The target is the SAM domain of the inactive protein tyrosine kinase pTKL from Plasmodium falciparum.

Target sequence: WSLREVIQWLMLCNVPVKWLISFYKNNITGDKLKYININTIRNELGIIAYGHAIKILQLIKNLQVM

Starting antibody Fv, numbered sequentially along each chain: VH: QVQLVESGGGVVQPGRSLRLSCASSGFTSDDYVMHWVRQPPGKGLEWVAFIVPAIRVTYYSDSVKGRFTISRDNSKNTVYLQMNSLRAEDTALYYCARDSDDYPDTNEIEYWGQGTLVTVSS VL: EIVLTQSPSSLSASVQDRVTITCRASQVVDDFLAWFQQKPGKAPKLLIYAASNLQSGVPSRFRGSGSGTDFTLTISSLQPEDFATYYCQQRASLAGTFGGGTKVDIK

Structure prediction before any mutation:
């Protein structure tokens, strides 16, 4: 997926605007989604809250099942 | 040094159109999420729309969806709000605003213009 | 769309009073809630982000608390410059809605 396609997917999930901006600024393309973990989300994406990081991982996991 | 200057407000009749402009200085608007937020006289704030210019993503409140279009002219560092089929309830002071650059802890609407007044009246 | 209900819509208070303003969301917004201050004729000013974090340059008498659906802005000792209207905004969804506002007037 391109960055645009990842952003469109996040919009369909109705995620907070802050998460949309973080993925955009860090150029999170589809290839990068499968390598994202708690450390990546908190330290590279700057989404420090543990509960937010868990929600992001659940969204990515749900996409991979579909 | 970050400045946002709205223009294009005025008095128009219901059903007519108007285009607002937001000129940016001190930053490149392509790099930031830009918003329109409106405030009817004596009333509260209402978020209207945002644009993520670099990837051409737009999103609208339900109250304006289908009637308003947010856009950007890359050559002019300017964001627009095209307002069609205007109604009396669209009467408001329209602010242009930019998200914070203080990542990740303060990614909120931080910078605001002075506003431009739109009055929809017979 | 997530609706934010602020209480009260207005209040009167004296300098040095403790003031409490509430914001309730129609859906869970976790801690994706900000508080703004607006004085007449001025653009809003960001006070609190992520429900409880103080924006740079904002006095420590302002405190945000809560999570999920129920949030509170507290001013521990009201000052003359704090007479303004206060708004909450949620950004748990792409439609970042504002509360209806709470006007704080001098008693």
């Amino acid at each position: 997926w391109s960055l645009r396609e990842v952003i469109q997917w996040l919009m369909l999930c109705n995620v907070p605007v802050k998460w949309l901006i973080s993925f955009y600024k860090n150029n999170i393309t589809g290839d990068k989604l499968k390598y994202i973990n708690i450390n990546t989300i908190r330290n590279e994406l700057g989404i420090i809250a543990y509960g937010h990081a868990i929600k992001i991982l659940q969204l990515i996991k749900n996409l991979q099942v579909m | 040094q970050v400045q946002l200057v709205e223009s294009g407000g005025g008095v128009v009749q219901p059903g007519r159109s108007l285009r607002l402009s937001c000129a940016s200085s001190g930053f490149t608007s392509d790099d930031y999420v830009m918003h329109w937020v409106r405030q009817p006289p004596g009333k509260g704030l209402e978020w209207v729309a945002f644009i993520v210019p670099a990837i051409r993503v737009t999103y609208y409140s339900d109250s304006v969806k289908g009637r308003f279009t947010i856009s950007r002219d890359n050559s002019k560092n300017t964001v627009y709000l095209q307002m069609n089929s205007l109604r009396a309830e669209d009467t408001a002071l329209y602010y242009c605003a930019r998200d914070s650059d203080d990542y990740p802890d303060t990614n909120e609407i931080e910078y605001w213009g002075q506003g431009t007044l739109v009055t929809v009246s017979s | 769309e997530i609706v934010l209900t602020q209480s009260p819509s207005s209040l009167s208070a004296s300098v040095q009073d403790r003031v409490t303003i509430t914001c309730r969301a129609s859906q869970v917004v976790d801690d994706f809630l900000a508080w703004f201050q607006q004085k007449p004729g001025k653009a809003p000013k960001l006070l609190i982000y992520a429900a409880s974090n103080l924006q740079s340059g904002v006095p420590s008498r302002f405190r945000g608390s809560g999570s999920g659906t129920d949030f509170t802005l507290t001013i521990s000792s009201l000052q003359p410059e704090d007479f303004a209207t206060y708004y909450c905004q949620q950004r748990a969804s792409l439609a970042g809605t504002f509360g209806g506002g709470t006007k704080v007037d001098i008693k």

All structures and binding outcomes here are computed predictions, not measurements.

The first trial, heavy-chain D31H/D99L, comes out behind the starting design in the prediction. Heavy-chain D31 in CDR-H1 only grazes target K25, and D99 in CDR-H3 only grazes target I21, yet the variant has no reliable pose. Removing negative charge near a lysine-bearing surface may be the cost, but the two mutations cannot be separated. The starting design remains the working design.

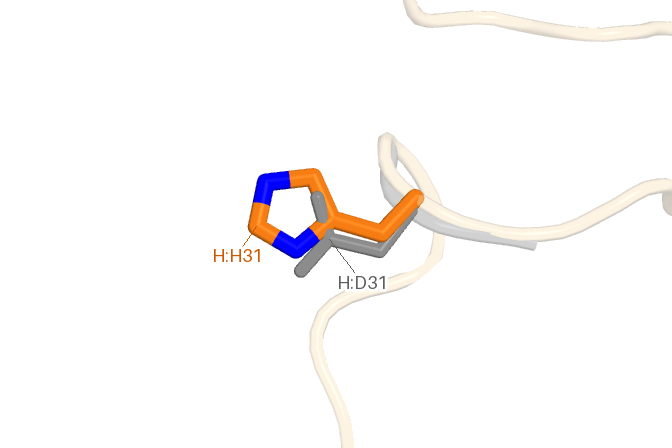
Heavy-chain D31H laid onto the earlier pose, with the old side chain gray and the new one orange; target residues, blue in these close-ups, are too distant to appear here. The close-ups each come from a single predicted structure, whose polar contacts are dashed; a bond that most other predictions lack is treated as absent in the text.

Light-chain D30W, in CDR-L1, brings a large predicted gain and becomes the working design. The aspartate barely reaches target H52, whereas the broad tryptophan ring packs against it. Contacts also shift across the interface: heavy-chain V52 picks up target I21 and heavy-chain I55 picks up L20 and I21, while heavy-chain V33 and Y103 let go of I21, and Y103 loses a hydrogen bond to target S22. The benefit may owe as much to this reseating as to the ring itself.

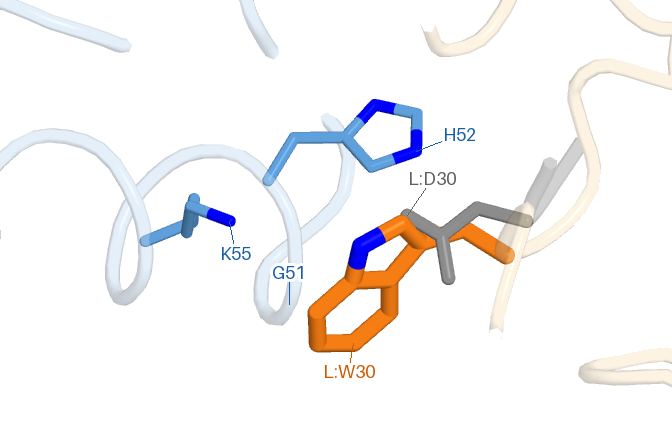
Light-chain D30W beside target G51, H52 and K55.

Heavy-chain D102S, in CDR-H3, leaves the prediction about level and is not kept. The aspartate's salt bridge with target K25 gives way to a faint serine contact with target K18, and heavy-chain P104 and D105 lose packing on target I47 and I48. The salt bridge appears dispensable in this design, perhaps because water competes well for such charges.

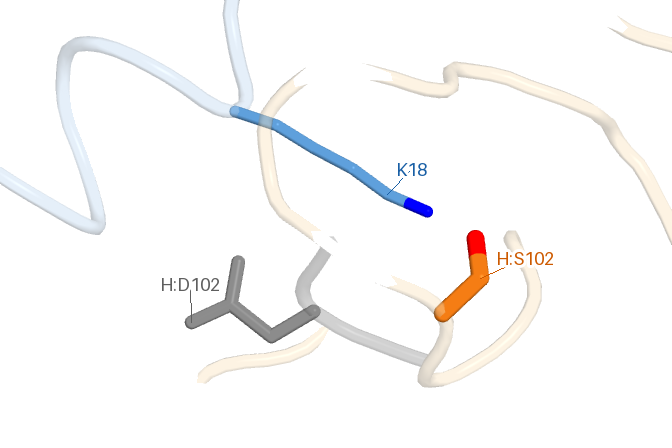
Heavy-chain D102S near target K18, with the old binder laid onto the new pose.

With heavy-chain D99Q, the design falls far behind in the prediction. In the working design D99 lies against target K18; with glutamine, no dependable pose emerges. Both replacements tried here remove the negative charge, which may complement the lysine or help shape CDR-H3. The aspartate stays.

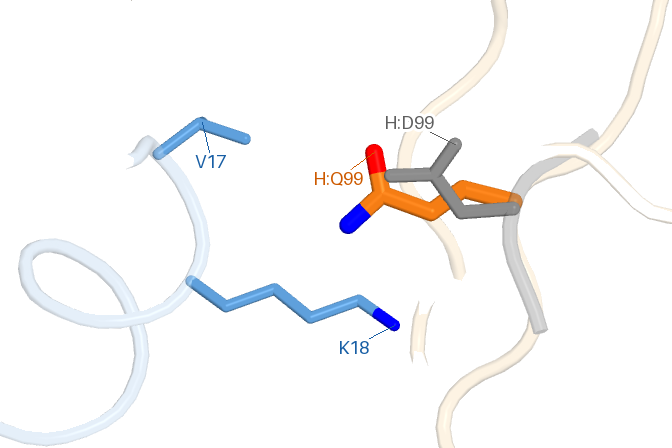
Heavy-chain D99Q near target V17 and K18, with the variant laid onto the earlier pose.

Light-chain D31K produces a large predicted loss and is dropped. This CDR-L1 aspartate hydrogen-bonds to target H52, and the lysine variant cannot be placed with confidence. A long, positive side chain is probably a poor substitute for a short acceptor beside the histidine, especially with target K55 on the same stretch of helix.

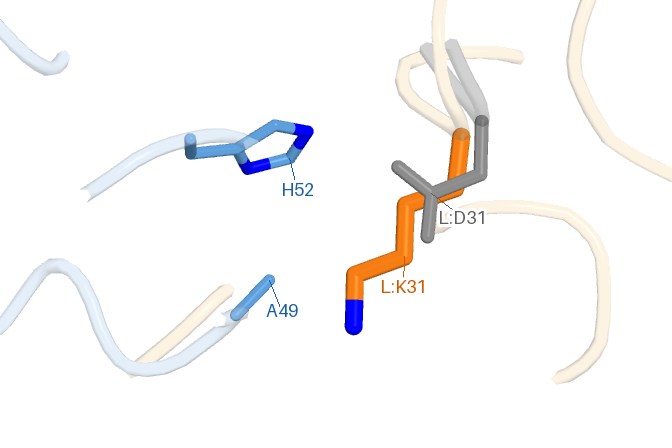
Light-chain D31K with target A49 and H52.

Heavy-chain P53D/Y103D comes out ahead in the prediction, and both mutations enter the working design. Position 53 in CDR-H2 has no stable target contact as either residue. In CDR-H3, Y103 merely brushes target K18, and D103 brushes K18 and G46. These contacts do not explain the gain. Extra negative charge may suit the target's lysines, but neither mutation can be credited individually.

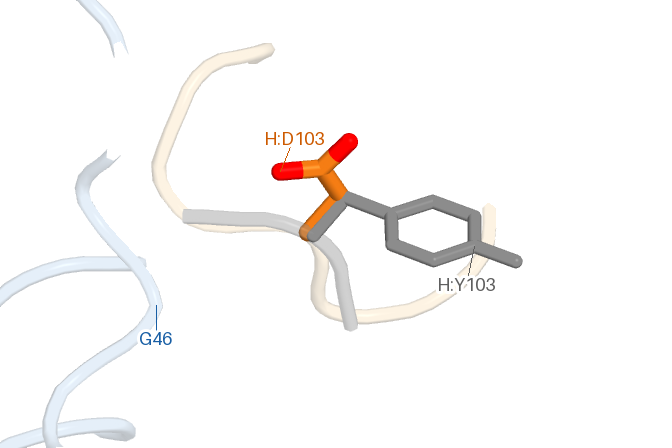
Heavy-chain Y103D near target G46.

Light-chain S93I, in CDR-L3, makes no appreciable predicted difference, so serine is retained. The serine skims target N14 and V15, while isoleucine packs on N14 and heavy-chain N107 loses its contact with target K18. A hydrophobic group against a polar loop residue seems to offer little.

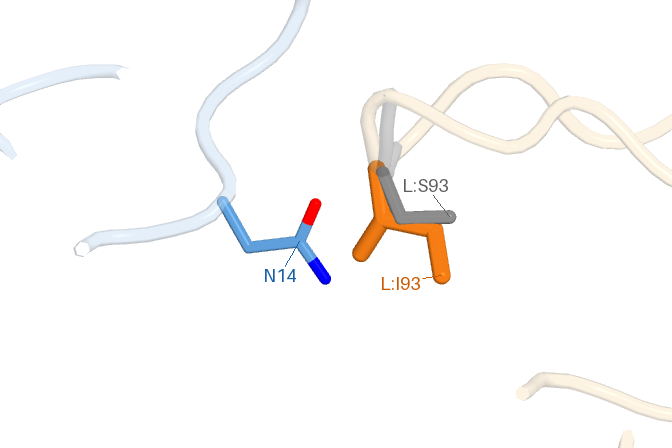
Light-chain S93I beside target N14.

Heavy-chain I55V with light-chain F32K lands far behind in the prediction and is set aside. Heavy-chain I55, in CDR-H2, packs on target L20, I21 and Y24, and its backbone hydrogen-bonds to target R4. Valine keeps that packing and adds target I7, but loses the hydrogen bond in what is now a different pose. Light-chain F32, in CDR-L1, rests against target P16, W19 and H52; lysine gives up these ring contacts for a hydrogen bond to the backbone of target L12. Losing the aromatic is plausibly costly, though this trial cannot apportion the damage.

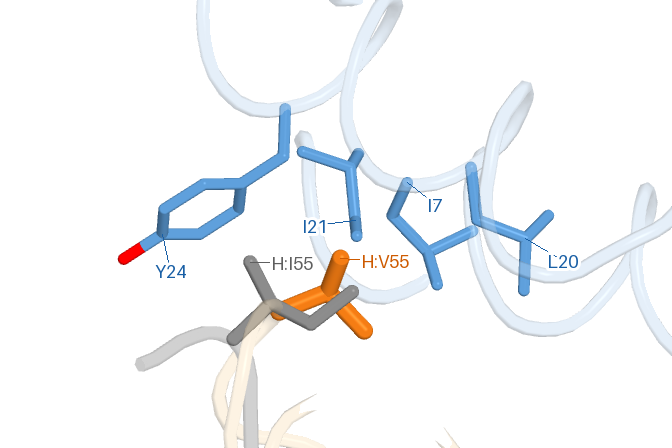
Heavy-chain I55V among target I7, L20, I21 and Y24.

A large predicted loss follows heavy-chain P104T, which is also discarded. This CDR-H3 proline nestles against target K18, S22, G46 and I47, with a backbone hydrogen bond to target W19. Threonine only skims target K18, G46 and I48, and heavy-chain D99, S100 and D101 all lose their contacts with K18. The rigid ring likely both fills the site and holds the loop in register.

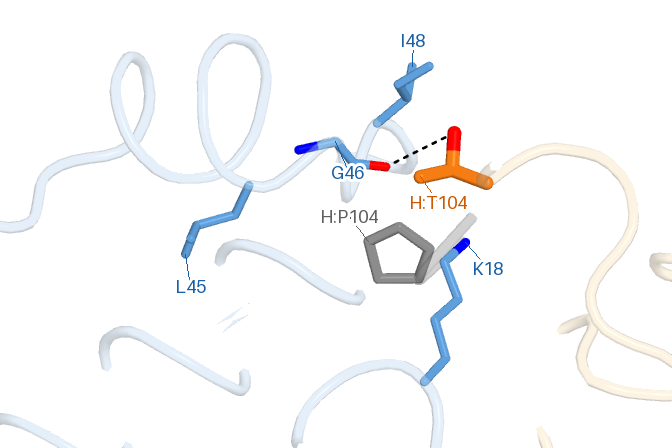
Heavy-chain P104T with target K18, L45, G46 and I48, the old binder laid onto the new pose.

Light-chain W30D, which restores the original residue, yields a predicted gain and is carried forward. Tryptophan by now packs on target K55, and aspartate forms a salt bridge with it instead, while heavy-chain D99 loses its packing on target K18. In the starting design this same aspartate only grazed target H52. The better residue here evidently depends on context, possibly because the binder, now carrying heavy-chain P53D/Y103D, sits where the charges can pair.

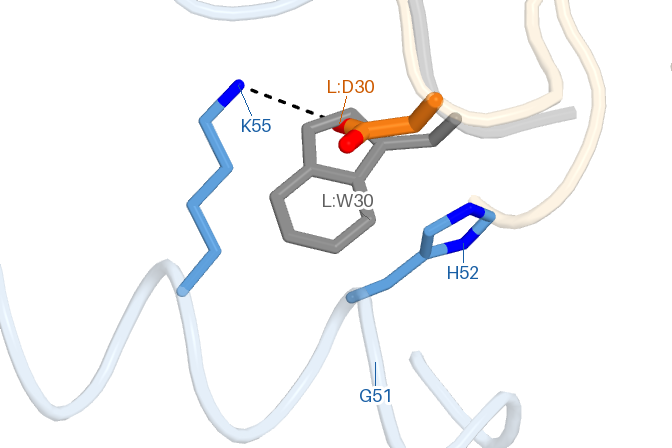
Light-chain W30D beside target G51, H52 and K55.

Pairing heavy-chain V57P with light-chain A95G puts the design far behind in the prediction, and neither is kept. Heavy-chain V57 in CDR-H2 packs on target M11, while light-chain A95 in CDR-L3 has no consistent target contact. The variant has no trustworthy pose. Proline restricts a backbone and glycine loosens one, so either could disturb its loop.

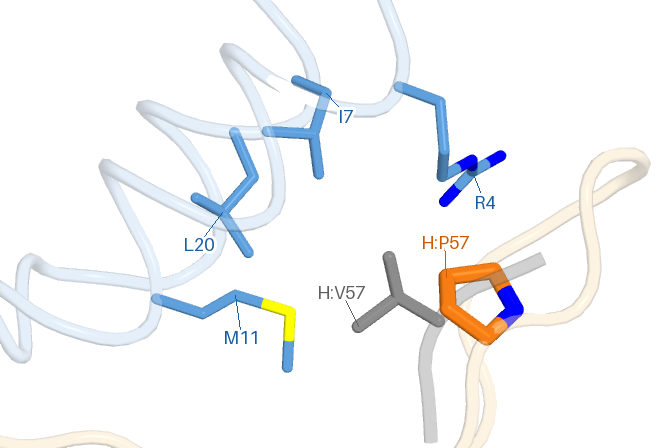
Heavy-chain V57P laid onto the earlier pose, near target R4, I7, M11 and L20.

Heavy-chain I55V/D102S registers a large predicted loss, leaving the working design unchanged. Valine keeps the backbone hydrogen bond to target R4 and the packing on I21 and Y24, but no longer reaches L20. Serine forfeits the salt bridge to target K25. Since D102S was neutral in an earlier background, the valine is the likelier cause.

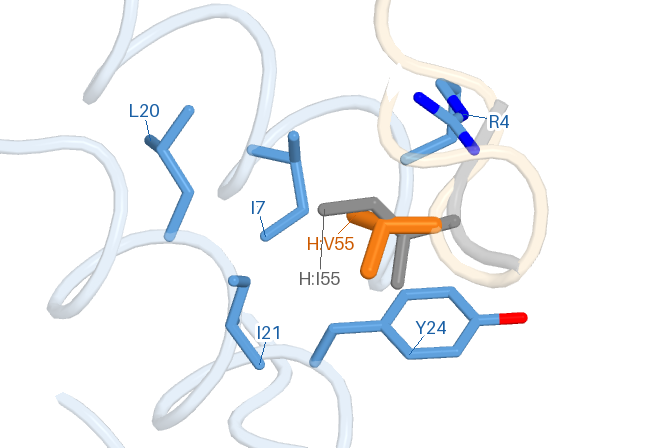
Heavy-chain I55V with target R4, I7, L20, I21 and Y24.

Heavy-chain I55V alone also comes out far behind in the prediction and is not adopted. The isoleucine's contacts with target R4, L20, I21 and Y24 give way to an uncertain pose, so shortening this side chain by one carbon is enough for a large loss. The valine variants disagree on geometry, but all are consistent with this hydrophobic patch needing isoleucine's extra reach to seat the binder well.

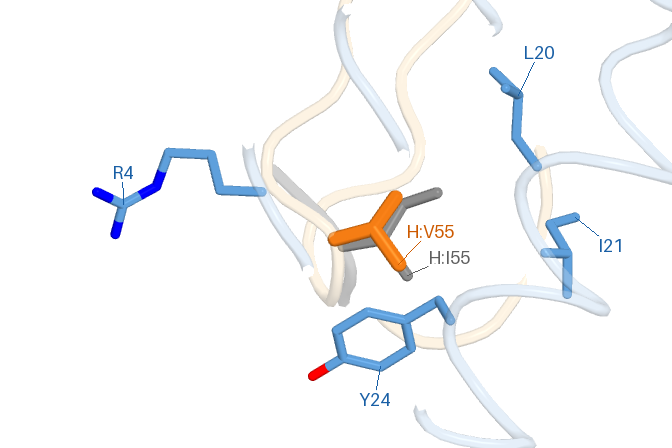
Heavy-chain I55V near target R4, L20, I21 and Y24.

For light-chain D31Y the result is a predicted loss, so aspartate remains. The hydrogen bond to target H52 disappears, and tyrosine finds no lasting contact. Heavy-chain Y59 also leaves target M11, although heavy-chain D99 regains target K18. Together with the lysine result, this suggests that the position prefers a short, acidic partner for the histidine.

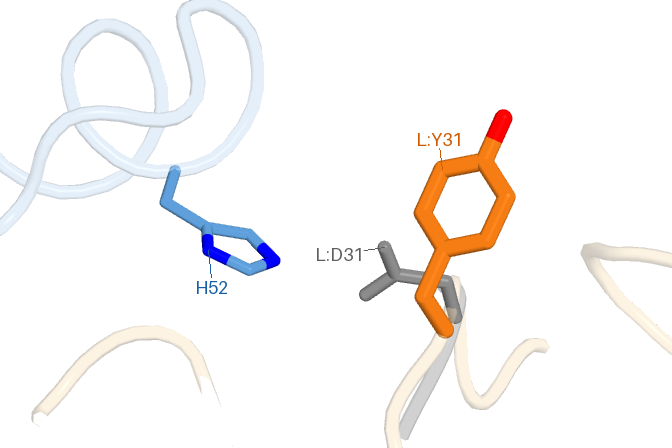
Light-chain D31Y near target H52.

Light-chain L94Q, in CDR-L3, comes out behind in the prediction and is not retained. Leucine packs on target M11, N14 and V17. Glutamine keeps the M11 contact and the backbone hydrogen bond to N14, and adds hydrogen bonds to the backbone of target M11 and V15. However, it loses packing on N14 and V17, and heavy-chain Y59 slips off M11. The new polar bonds apparently do not repay the lost hydrophobic fit.

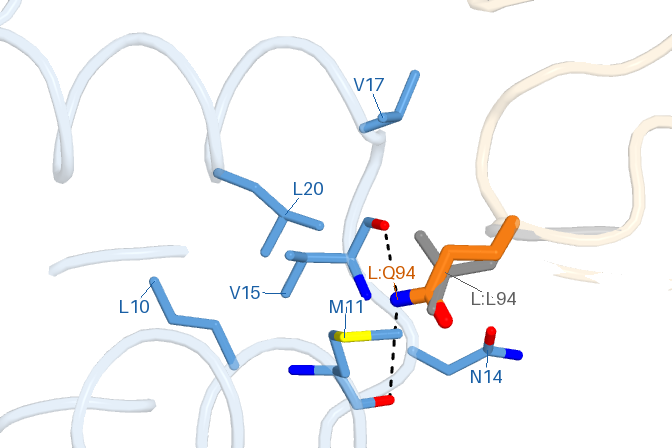
Light-chain L94Q among target L10, M11, N14, V15, V17 and L20.

The best design overall differs from the start only by heavy-chain P53D/Y103D, since light-chain position 30 has returned to aspartate. It comes out far ahead of the start in the prediction, with a confidently modelled interface.

Final sequence: VH: QVQLVESGGGVVQPGRSLRLSCASSGFTSDDYVMHWVRQPPGKGLEWVAFIVDAIRVTYYSDSVKGRFTISRDNSKNTVYLQMNSLRAEDTALYYCARDSDDDPDTNEIEYWGQGTLVTVSS VL: EIVLTQSPSSLSASVQDRVTITCRASQVVDDFLAWFQQKPGKAPKLLIYAASNLQSGVPSRFRGSGSGTDFTLTISSLQPEDFATYYCQQRASLAGTFGGGTKVDIK

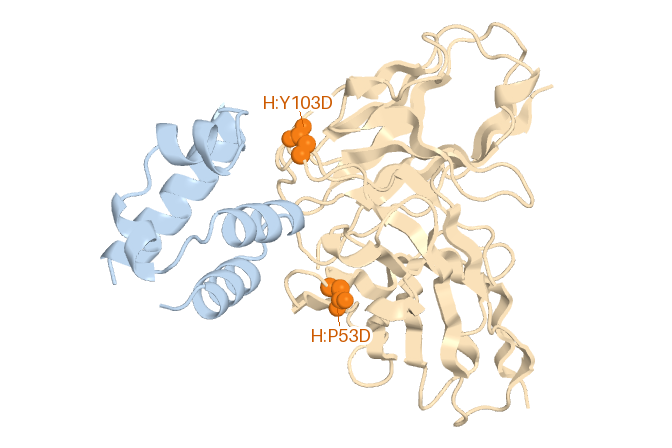
The whole final complex, with the target pale blue, the binder pale orange and side chains that differ from the start as orange spheres.

Against this target, the predictions favor close hydrophobic packing supported by acidic residues. Heavy-chain position 55 needs isoleucine rather than valine on target L20, I21 and Y24, and light-chain 94 does better with leucine than glutamine on target M11 and V17. Heavy-chain V33, F50, V52, V57 and Y59 extend this nonpolar face, and light-chain F32 covers target P16, W19 and H52, though none of these was changed alone. In CDR-H3, proline at 104 fits between target K18, S22, G46 and I47, while its neighbor D105, untested, contacts target I47 to A49 and H52.

Aspartate is favored at light-chain 31 for target H52, at light-chain 30 when it can reach target K55, and at heavy-chain 99, even without a steady contact there. Heavy-chain D53 and D103 are supported as a pair, while heavy-chain 102 and light-chain 93 look more tolerant. The predictions argue against lysine or tyrosine at light-chain 31, neutralizing heavy-chain 99, replacing the CDR-H3 proline, and shrinking the hydrophobic anchors or trading them for polar contacts.